# Fitting a nanobody to the UPF0235 protein A3F75_12855

This site mixes hydrophobic side chains, which favor burial, with backbone groups and charges that need polar partners once water is displaced. A binder has to accommodate both. The target is the UPF0235 protein A3F75_12855 from Betaproteobacteria, and the binder is a nanobody. All structures and effects here come from computational prediction and assessment of the interface, not from measurement.

Target sequence: MLSWYQTGGDGVTIHVHAQPGARRTEVIGLHGDCVKLRLASPPVDGKANACLIEFLARRLGVKRSQVTITRGTGSRRKTVFVAVARLQPAVLLEQEDEQA

Starting nanobody: QVQLVESGGGLVQAGGSLRLSCAASGRTDNIALSGWFRQAPGKEREFVAVVENDGSSTDYAHSVKGRFTISRDNAKNTVYLQMNSLKPEDTAVYYCAVFKDPPTDESGKYWGQGTQVTVSS

The two are predicted to dock like this:
């Protein structure tokens, strides 16, 4: 288990450092106990959060309704809960396609 | 900048073993996570194994858990993948990758050139 996520019986908590205003959404490294992402969205909370949820849902192979920002909705540092047991968050580190 | 060179790939019979190595050089001081990924023909690159800088925090793809072991030699800036009980479905190009904390403005992730692993039945 890596520092930027914790697994539980009903899902996975992922710590994200999100940087909006990028040309494409991608994982670019780590930031403390967070995985660091650039987001292809304006730096507006609602748009950035929707972009993050969509990216995580697509990359993790889950429904958007299963992805919830539980902390930090107005902050770059966000806590995300994914309501899927047995999820492997390390798949986020795979080489990504152009914005799917 | 970080340069990664993989080695240890080859042809092996099903049930056999291989050990992959990935030597890192250049600016290695802020590498926080190292890993192995693989790409079979016609498929996307997929996660295989990762290890954090402390050498003991690891995770594995479901399909390789119990068969593959990732490890680090900090003195050599080298990451290894011990692959046991190999199956034909493990056939792929294996890529080493590293992830920095913090990333630079340009990039925080670096990839090697890949090494071919072929498992015959």
């Amino acid at each position: 288990m890596l520092s930027w996520y914790q697994t539980g019986g009903d899902g996975v908590t992922i710590h994200v450092h999100a940087q909006p205003g990028a040309r494409r959404t991608e994982v670019i490294g780590l930031h403390g106990d967070c995985v660091k992402l650039r987001l292809a969205s304006p730096p507006v909370d609602g748009k950035a959060n929707a972009c993050l949820i969509e990216f995580l849902a697509r990359r993790l192979g889950v429904k958007r309704s299963q992805v919830t920002i539980t902390r930090g909705t107005g902050s770059r540092r966000k806590t995300v809960f994914v309501a899927v047991a047995r999820l492997q968050p390390a798949v986020l580190l795979e080489q990504e396609d152009e914005q799917a | 900048q970080v340069q990664l060179v993989e080695s240890g790939g080859g042809l092996v019979q099903a049930g056999g073993s291989l050990r992959l190595s990935c030597a890192a050089s250049g600016r290695t001081d802020n590498i926080a996570l190292s890993g192995w990924f693989r790409q079979a023909p016609g498929k996307e690159r997929e996660f295989v194994a990762v290890v954090e800088n402390d050498g003991s925090s690891t995770d594995y793809a479901h399909s390789v858990k119990g068969r593959f072991t990732i490890s680090r030699d900090n003195a050599k800036n080298t990451v290894y993948l011990q692959m046991n009980s190999l199956k034909p479905e493990d056939t792929a190009v294996y890529y080493c990758a590293v992830f920095k904390d913090p990333p630079t403005d340009e990039s925080g992730k670096y990839w090697g050139q890949g090494t071919q692993v072929t498992v015959s039945s």

Numbering is sequential along each chain, not by an antibody scheme. Every change is in the binder, and each mutant is compared with the reference, the best design so far.

## p.Lys109Met

Lys109 in CDR3 rests against target Val27, hydrogen-bonds to its backbone and forms a salt bridge with target Glu96. By the model, the methionine mutant is far less likely to bind. No reliable pose emerges, plausibly because methionine offers neither the charge nor the hydrogen-bond donor.

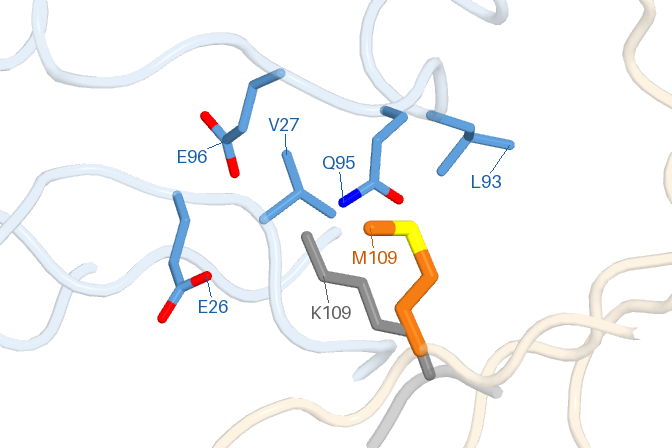
p.Lys109Met overlaid on the reference pose, with the old side chain gray, the new one orange and target residues, including Glu26, Val27 and Glu96, blue. Here and below, any dashes link polar atoms that lie close in one sampled model; the text follows the consensus of the predictions, so the two can differ.

## p.Lys100Val

CDR3's Lys100 shares a backbone hydrogen bond with target Leu30. Valine makes predicted binding much less likely. It only grazes Leu30, while binder Asp101 loses target Leu30 and binder Pro103 loses target Ile28 and Lys36. A β-branched residue here may shift the loop.

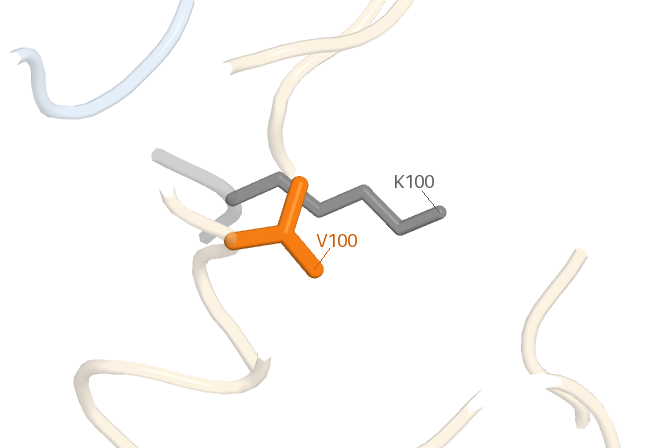
p.Lys100Val, with no target residue near enough to draw.

## p.Asp59Met

Asp59 in CDR2 hydrogen-bonds to target Tyr5. The model finds this mutant far less likely to bind and cannot place it confidently. Methionine is probably a poor substitute for a carboxylate as the tyrosine's partner.

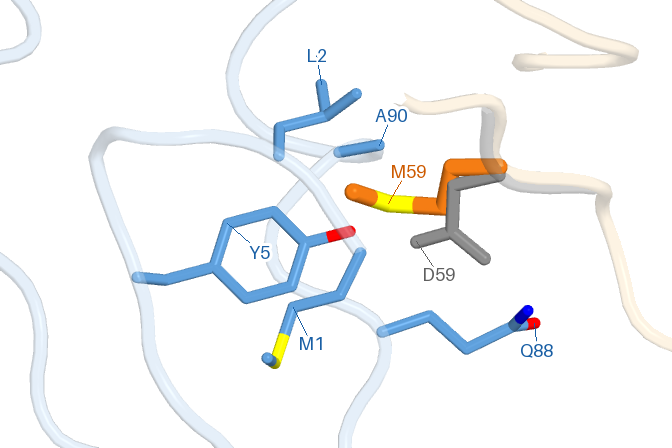
p.Asp59Met overlaid on the reference pose, near target Leu2, Tyr5 and Gln88.

## p.Asp59Trp/p.Pro103Val

Binder Asp59 bonds to target Tyr5, and Pro103 in CDR3 lies against target Ile28 and Lys36. With both replaced, modelled binding is much less likely. There is no dependable pose. Losing the carboxylate may matter again, but the two effects cannot be separated.

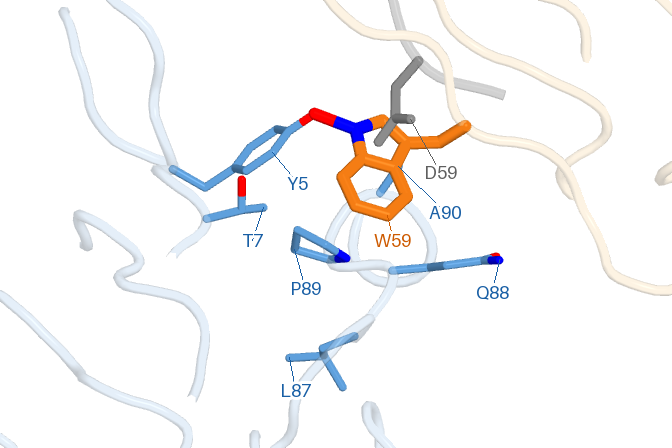
p.Asp59Trp near target Tyr5, Thr7 and Gln88.

## p.Leu33Arg

Leu33 in CDR1 touches target Leu2 and Leu30. Arginine leaves the nanobody far less likely to bind, by the model. No convincing complex appears, presumably because a long, charged side chain is costly to bury among leucines.

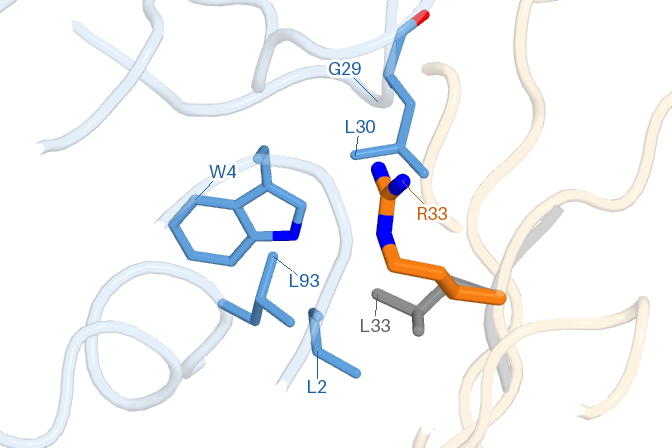
p.Leu33Arg overlaid on the reference pose, near target Leu2, Leu30 and Leu93.

## p.Glu52Val

Glu52 in CDR2 contacts target Leu2 and Ser3, hydrogen-bonding to the serine's backbone and side chain. The predicted chance of binding falls sharply. The pose becomes uncertain, and the likely cost is those bonds, which a hydrocarbon side chain cannot make.

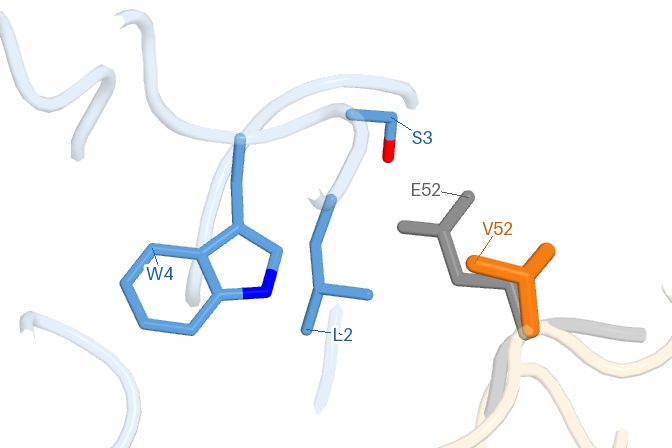
p.Glu52Val overlaid on the reference pose, near target Leu2, Ser3 and Trp4.

## p.Glu52Leu/p.Lys109His

Binder Glu52 engages target Leu2 and Ser3, while binder Lys109 engages target Val27 and Glu96. This pair is computed to be far less likely to bind.

Leu52 retains only the Leu2 contact. His109 still bonds to the Val27 backbone and touches target Ile28, but makes no salt bridge. Binder Leu33, Asp101 and Pro103 also lose contacts. Either missing polar interaction could contribute.

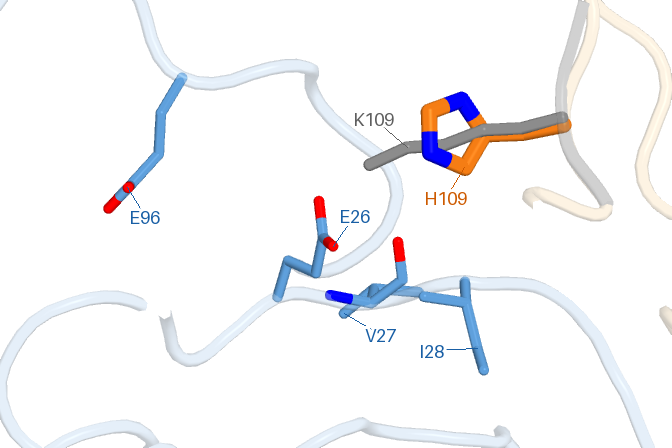
p.Lys109His near target Val27, Ile28 and Glu96.

## p.Ser57Gly/p.Gly108Glu

Ser57 in CDR2 brushes target Met1 and Leu2, and Gly108 in CDR3 pairs backbone to backbone with target Ile28. The model considers binding about as likely as before, so the reference stays.

Both positions keep their interactions, consistent with the Ile28 bond needing only main-chain atoms. Elsewhere, gains with target Leu30, His31 and the Lys36 hydrogen bond may offset packing lost by binder Phe47 and Pro103.

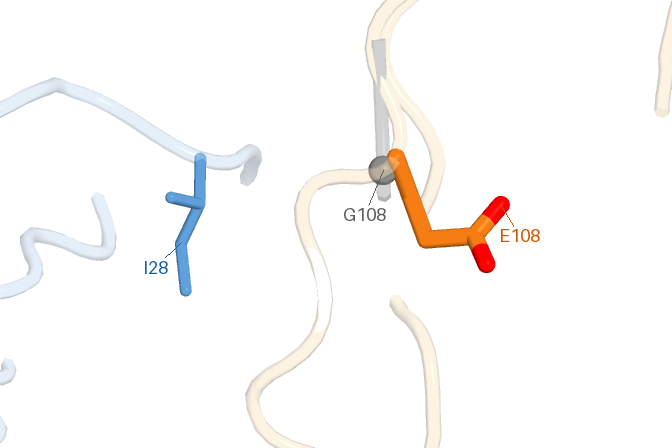
p.Gly108Glu beside target Ile28.

## p.Ser57Gly

Here binder Ser57, at the fringe of target Met1 and Leu2, changes alone. Predicted binding is essentially no more or less likely. Gly57 makes the same faint contacts, suggesting that the hydroxyl contributes little. The change is not kept.

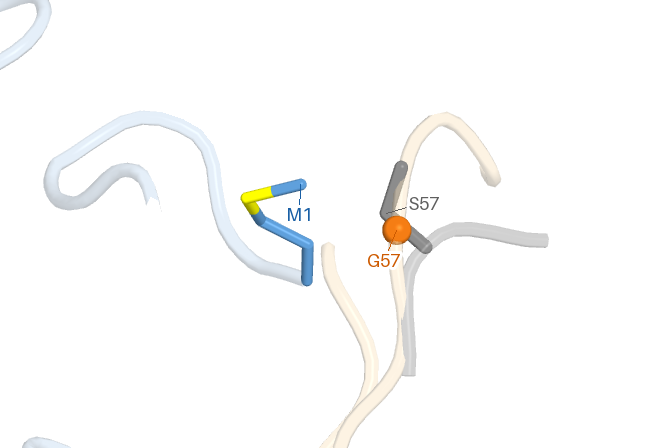
p.Ser57Gly beside target Met1.

## p.Phe99Trp

Phe99 in CDR3 sits against target Leu93. Tryptophan makes binding much less likely in the model. The larger ring keeps Leu93 and reaches target Gly29, but binder Gly108 loses its bond to target Ile28, and framework Phe47 loses target Val91. The extra bulk may push neighboring parts of the interface out of alignment.

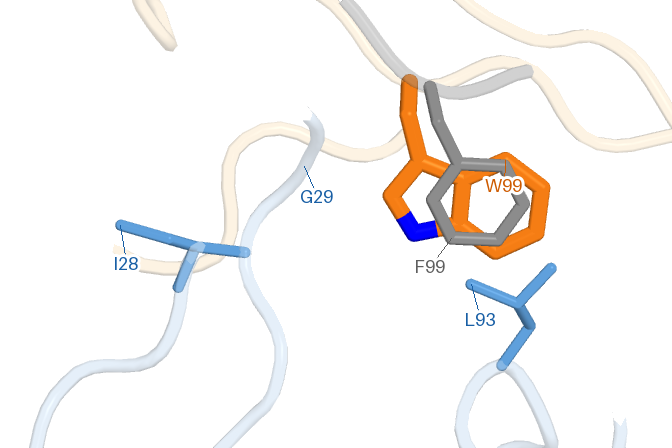
p.Phe99Trp near target Ile28, Gly29 and Leu93.

## p.Phe99Ser/p.Pro102Gly

In CDR3, Phe99 covers target Leu93, while Pro102 hardly reaches target Leu30. By the model, this mutant is far less likely to bind. It has no trustworthy pose. Removing the aromatic ring and loosening the loop could both be responsible.

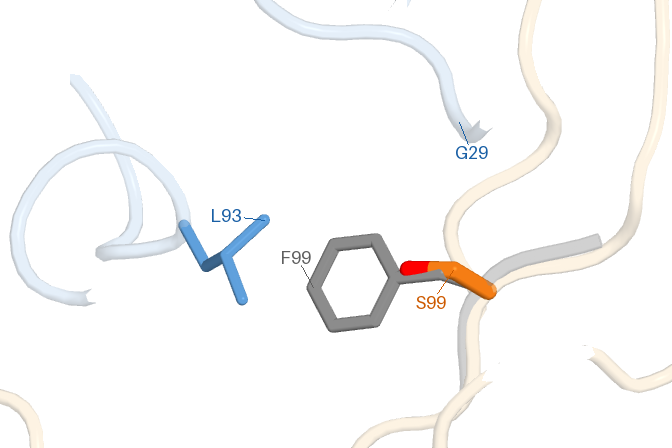
p.Phe99Ser overlaid on the reference pose, near target Gly29 and Leu93.

## p.Ser107Asp

Ser107 in CDR3 has no consistent contact with the target. With aspartate, the nanobody is more likely to bind, by the model, and this mutant becomes the reference.

Asp107 sits near target Glu26, another negative charge, and binder Asp105 loses its backbone bond to target Arg38. These contacts do not explain the gain.

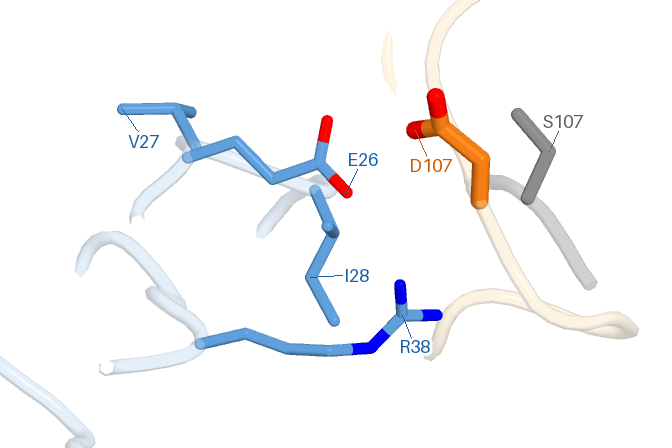
p.Ser107Asp near target Glu26, Ile28 and Arg38.

## p.Leu33Val

In the new reference, binder Leu33 touches target Leu2 and Leu93. Shortening it makes predicted binding far less likely. Val33 touches target Leu30 instead. Binder Asp101 trades its bond to target Gly32 for a salt bridge with target Lys36, and binder Lys109 loses a bridge to target Glu26. Hydrophobicity alone seems insufficient without leucine's reach.

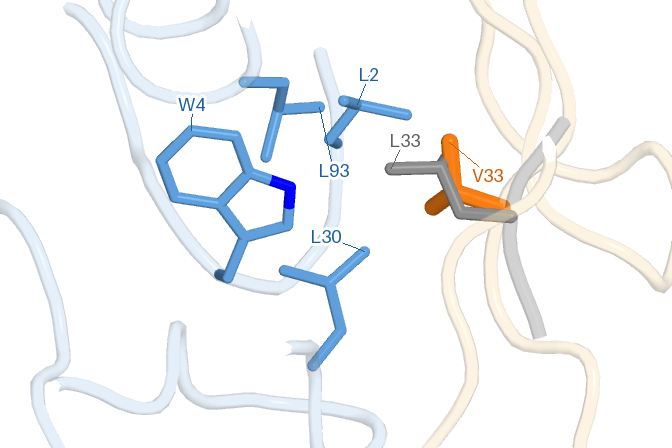
p.Leu33Val near target Leu2, Leu30 and Leu93.

## p.Val50Ala/p.Glu52Phe

Both CDR2 residues contact target Leu2, and Glu52 also bonds to target Ser3. The computed likelihood of binding drops steeply, with no clear pose. This fits a need for polar bonding at position 52, although trimming Val50 may also cost packing.

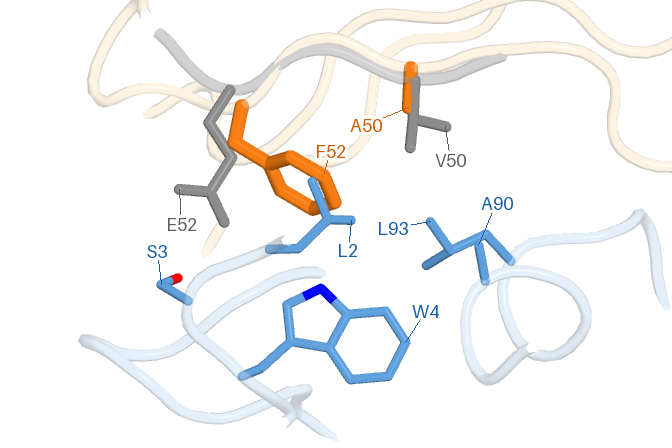
p.Val50Ala/p.Glu52Phe overlaid on the reference pose, near target Leu2, Ser3 and Trp4.

## p.Glu52Leu/p.Asp59Tyr

Binder Glu52 and Asp59 both touch target Leu2, and they bond to target Ser3 and Tyr5, respectively. Binding is again much less likely according to the model, which settles on no firm arrangement. Removing both carboxylates probably strips CDR2 of its polar anchors.

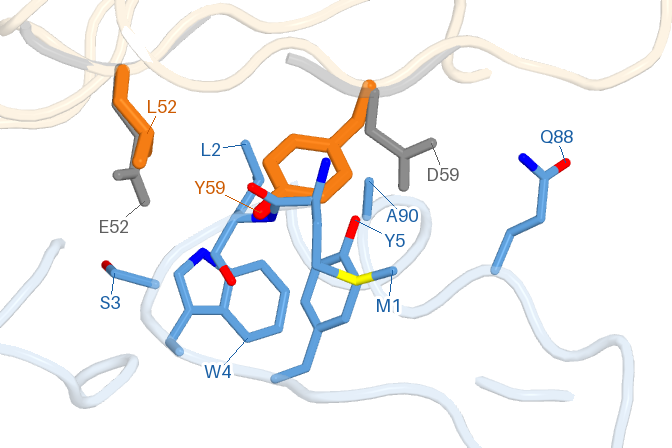
p.Glu52Leu/p.Asp59Tyr overlaid on the reference pose, near target Leu2, Ser3 and Tyr5.

## p.Thr58Val/p.Phe99Tyr

Thr58 in CDR2 makes a main-chain hydrogen bond with target Met1, and binder Phe99 meets target Leu93. The mutant is predicted to be about as likely to bind as the reference and is not carried forward.

Val58 keeps the bond. Tyr99 contacts target Val27, Gly29 and Leu93 and bonds to the Leu93 backbone, while binder Leu33 loses target Leu2. A six-membered ring seems to fit, though the added hydrogen bond brings no evident net benefit in this pair.

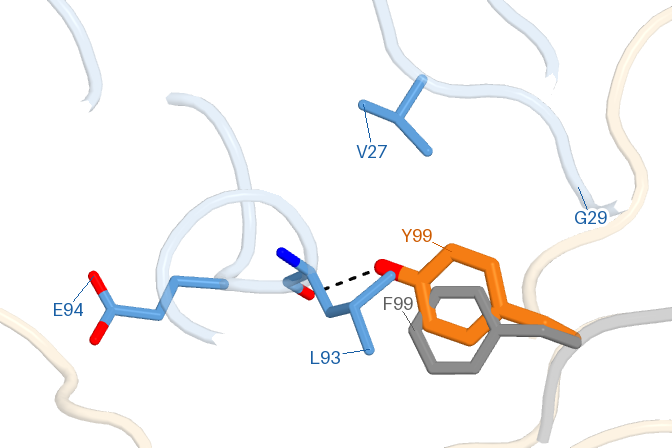
p.Phe99Tyr near target Val27, Gly29 and Leu93.

## p.Pro103Ser/p.Gly108Met

Binder Pro103 leans on target Ile28 and Lys36, and binder Gly108 bonds to the Ile28 backbone. Together, the changes make modelled binding far less likely.

Ser103 has no lasting contact, and Met108 loses the backbone bond, only skimming Ile28. Nearby loop residues gain contacts with target His31, Lys36 and Arg38, apparently without compensating. Since glutamate was tolerated at 108, loop displacement is a better guess than a strict need for glycine.

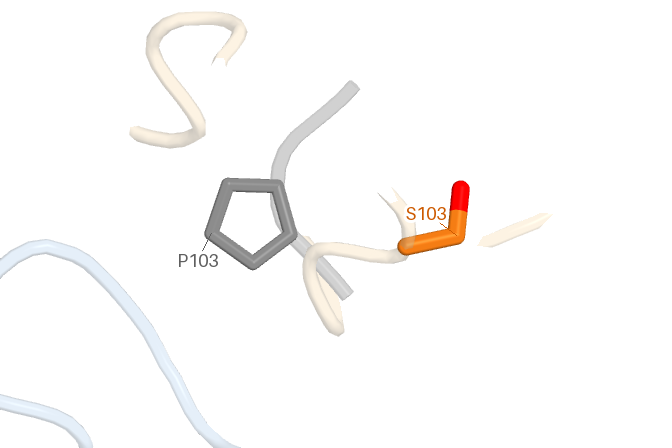
p.Pro103Ser, with the earlier binder overlaid on the new pose and no target residue near enough to draw.

## p.Asp101Glu/p.Pro102Val

Asp101 in CDR3 contacts target Leu30 and His31 and bonds to the target Gly32 backbone. Its neighbor Pro102 just grazes Leu30. The model finds this mutant more likely to bind, and both changes join Asp107 in the reference.

Glu101 keeps His31 and Gly32. Val102 nestles against target Ile28, Gly29 and Lys36, while its backbone bonds to the Leu30 backbone and to His31 and Lys36. The backbones of binder Thr104 and Asp105 gain bonds to target Lys36 and Arg38, respectively. Replacing proline frees a backbone NH, which may help the loop pair with the target strand, but neither change is tested alone.

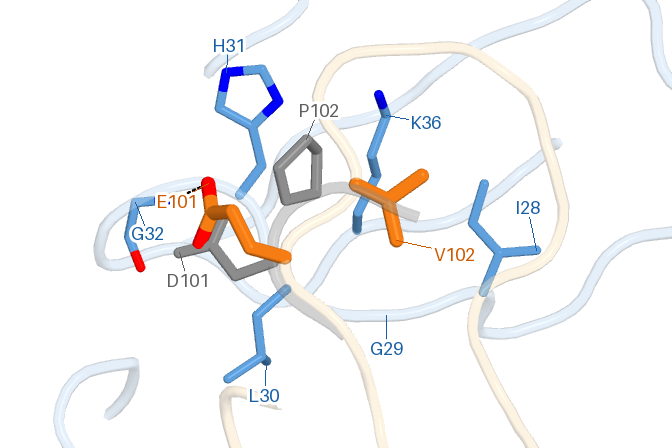
p.Asp101Glu/p.Pro102Val near target Ile28, Leu30, His31, Gly32 and Lys36.

## p.Pro103Thr/p.Thr104Gly

Binder Pro103 now only brushes target His31 and Lys36, and its CDR3 neighbor Thr104 bonds to Lys36 through its backbone. Predicted binding becomes more likely, and both changes are kept.

Thr103 and Gly104 both make backbone bonds to Lys36, although binder Phe99 and Val102 lose some packing around target Gly29. With Val102 covering Ile28 and Lys36, the proline may be dispensable and a more flexible loop may orient its backbone better. The credit belongs to the pair.

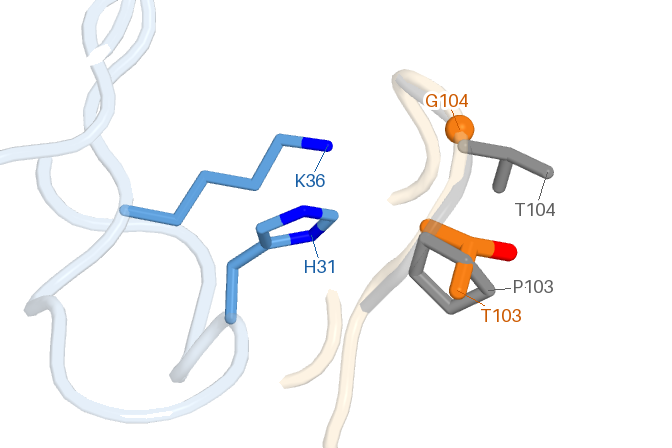
p.Pro103Thr/p.Thr104Gly near target His31 and Lys36.

## p.Asp101Glu/p.Pro102Val/p.Pro103Thr/p.Thr104Gly/p.Ser107Asp

The best design overall combines these CDR3 changes. By the model, it is far more likely to bind than the starting nanobody, and its interface is confidently predicted.

Final nanobody: QVQLVESGGGLVQAGGSLRLSCAASGRTDNIALSGWFRQAPGKEREFVAVVENDGSSTDYAHSVKGRFTISRDNAKNTVYLQMNSLKPEDTAVYYCAVFKEVTGDEDGKYWGQGTQVTVSS

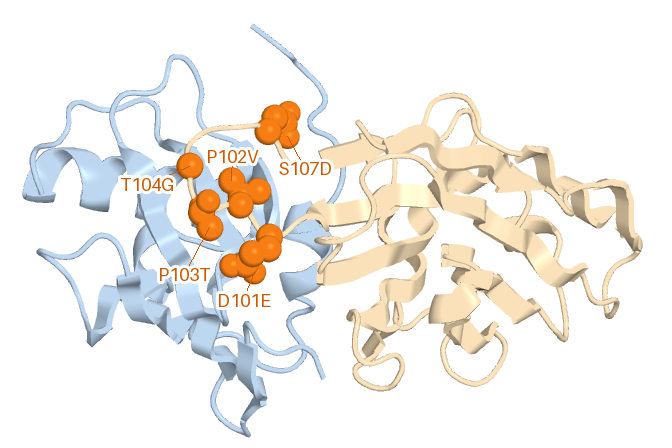
The whole final complex, with the target pale blue, the binder pale orange and side chains that differ from the start as orange spheres.

## What this target wants from a binder

The predictions favor a CDR3 whose backbone does much of the bonding: binder positions 100 and 102 to target Leu30, 108 to target Ile28, 102 through 104 to target Lys36, and 105 to target Arg38. The preferred loop has Glu101, Val102, Thr103 and Gly104, plus Asp107, whose benefit remains unexplained.

Around target Leu2, Leu30 and Leu93, they favor leucine at binder position 33 and phenylalanine, or possibly tyrosine, at 99. Binder Val50 and framework Phe37, Phe47 and Trp111 add packing, though none is tested alone. The favored polar anchors are binder Glu52 for target Ser3, Asp59 for target Tyr5, and Lys109 for the target Val27 backbone and a nearby glutamate.

The predictions argue against hydrophobic replacements for those anchors, arginine or valine at 33, tryptophan at 99 and valine at 100. They also disfavor changes that gain contacts while breaking the backbone pairing with target Ile28.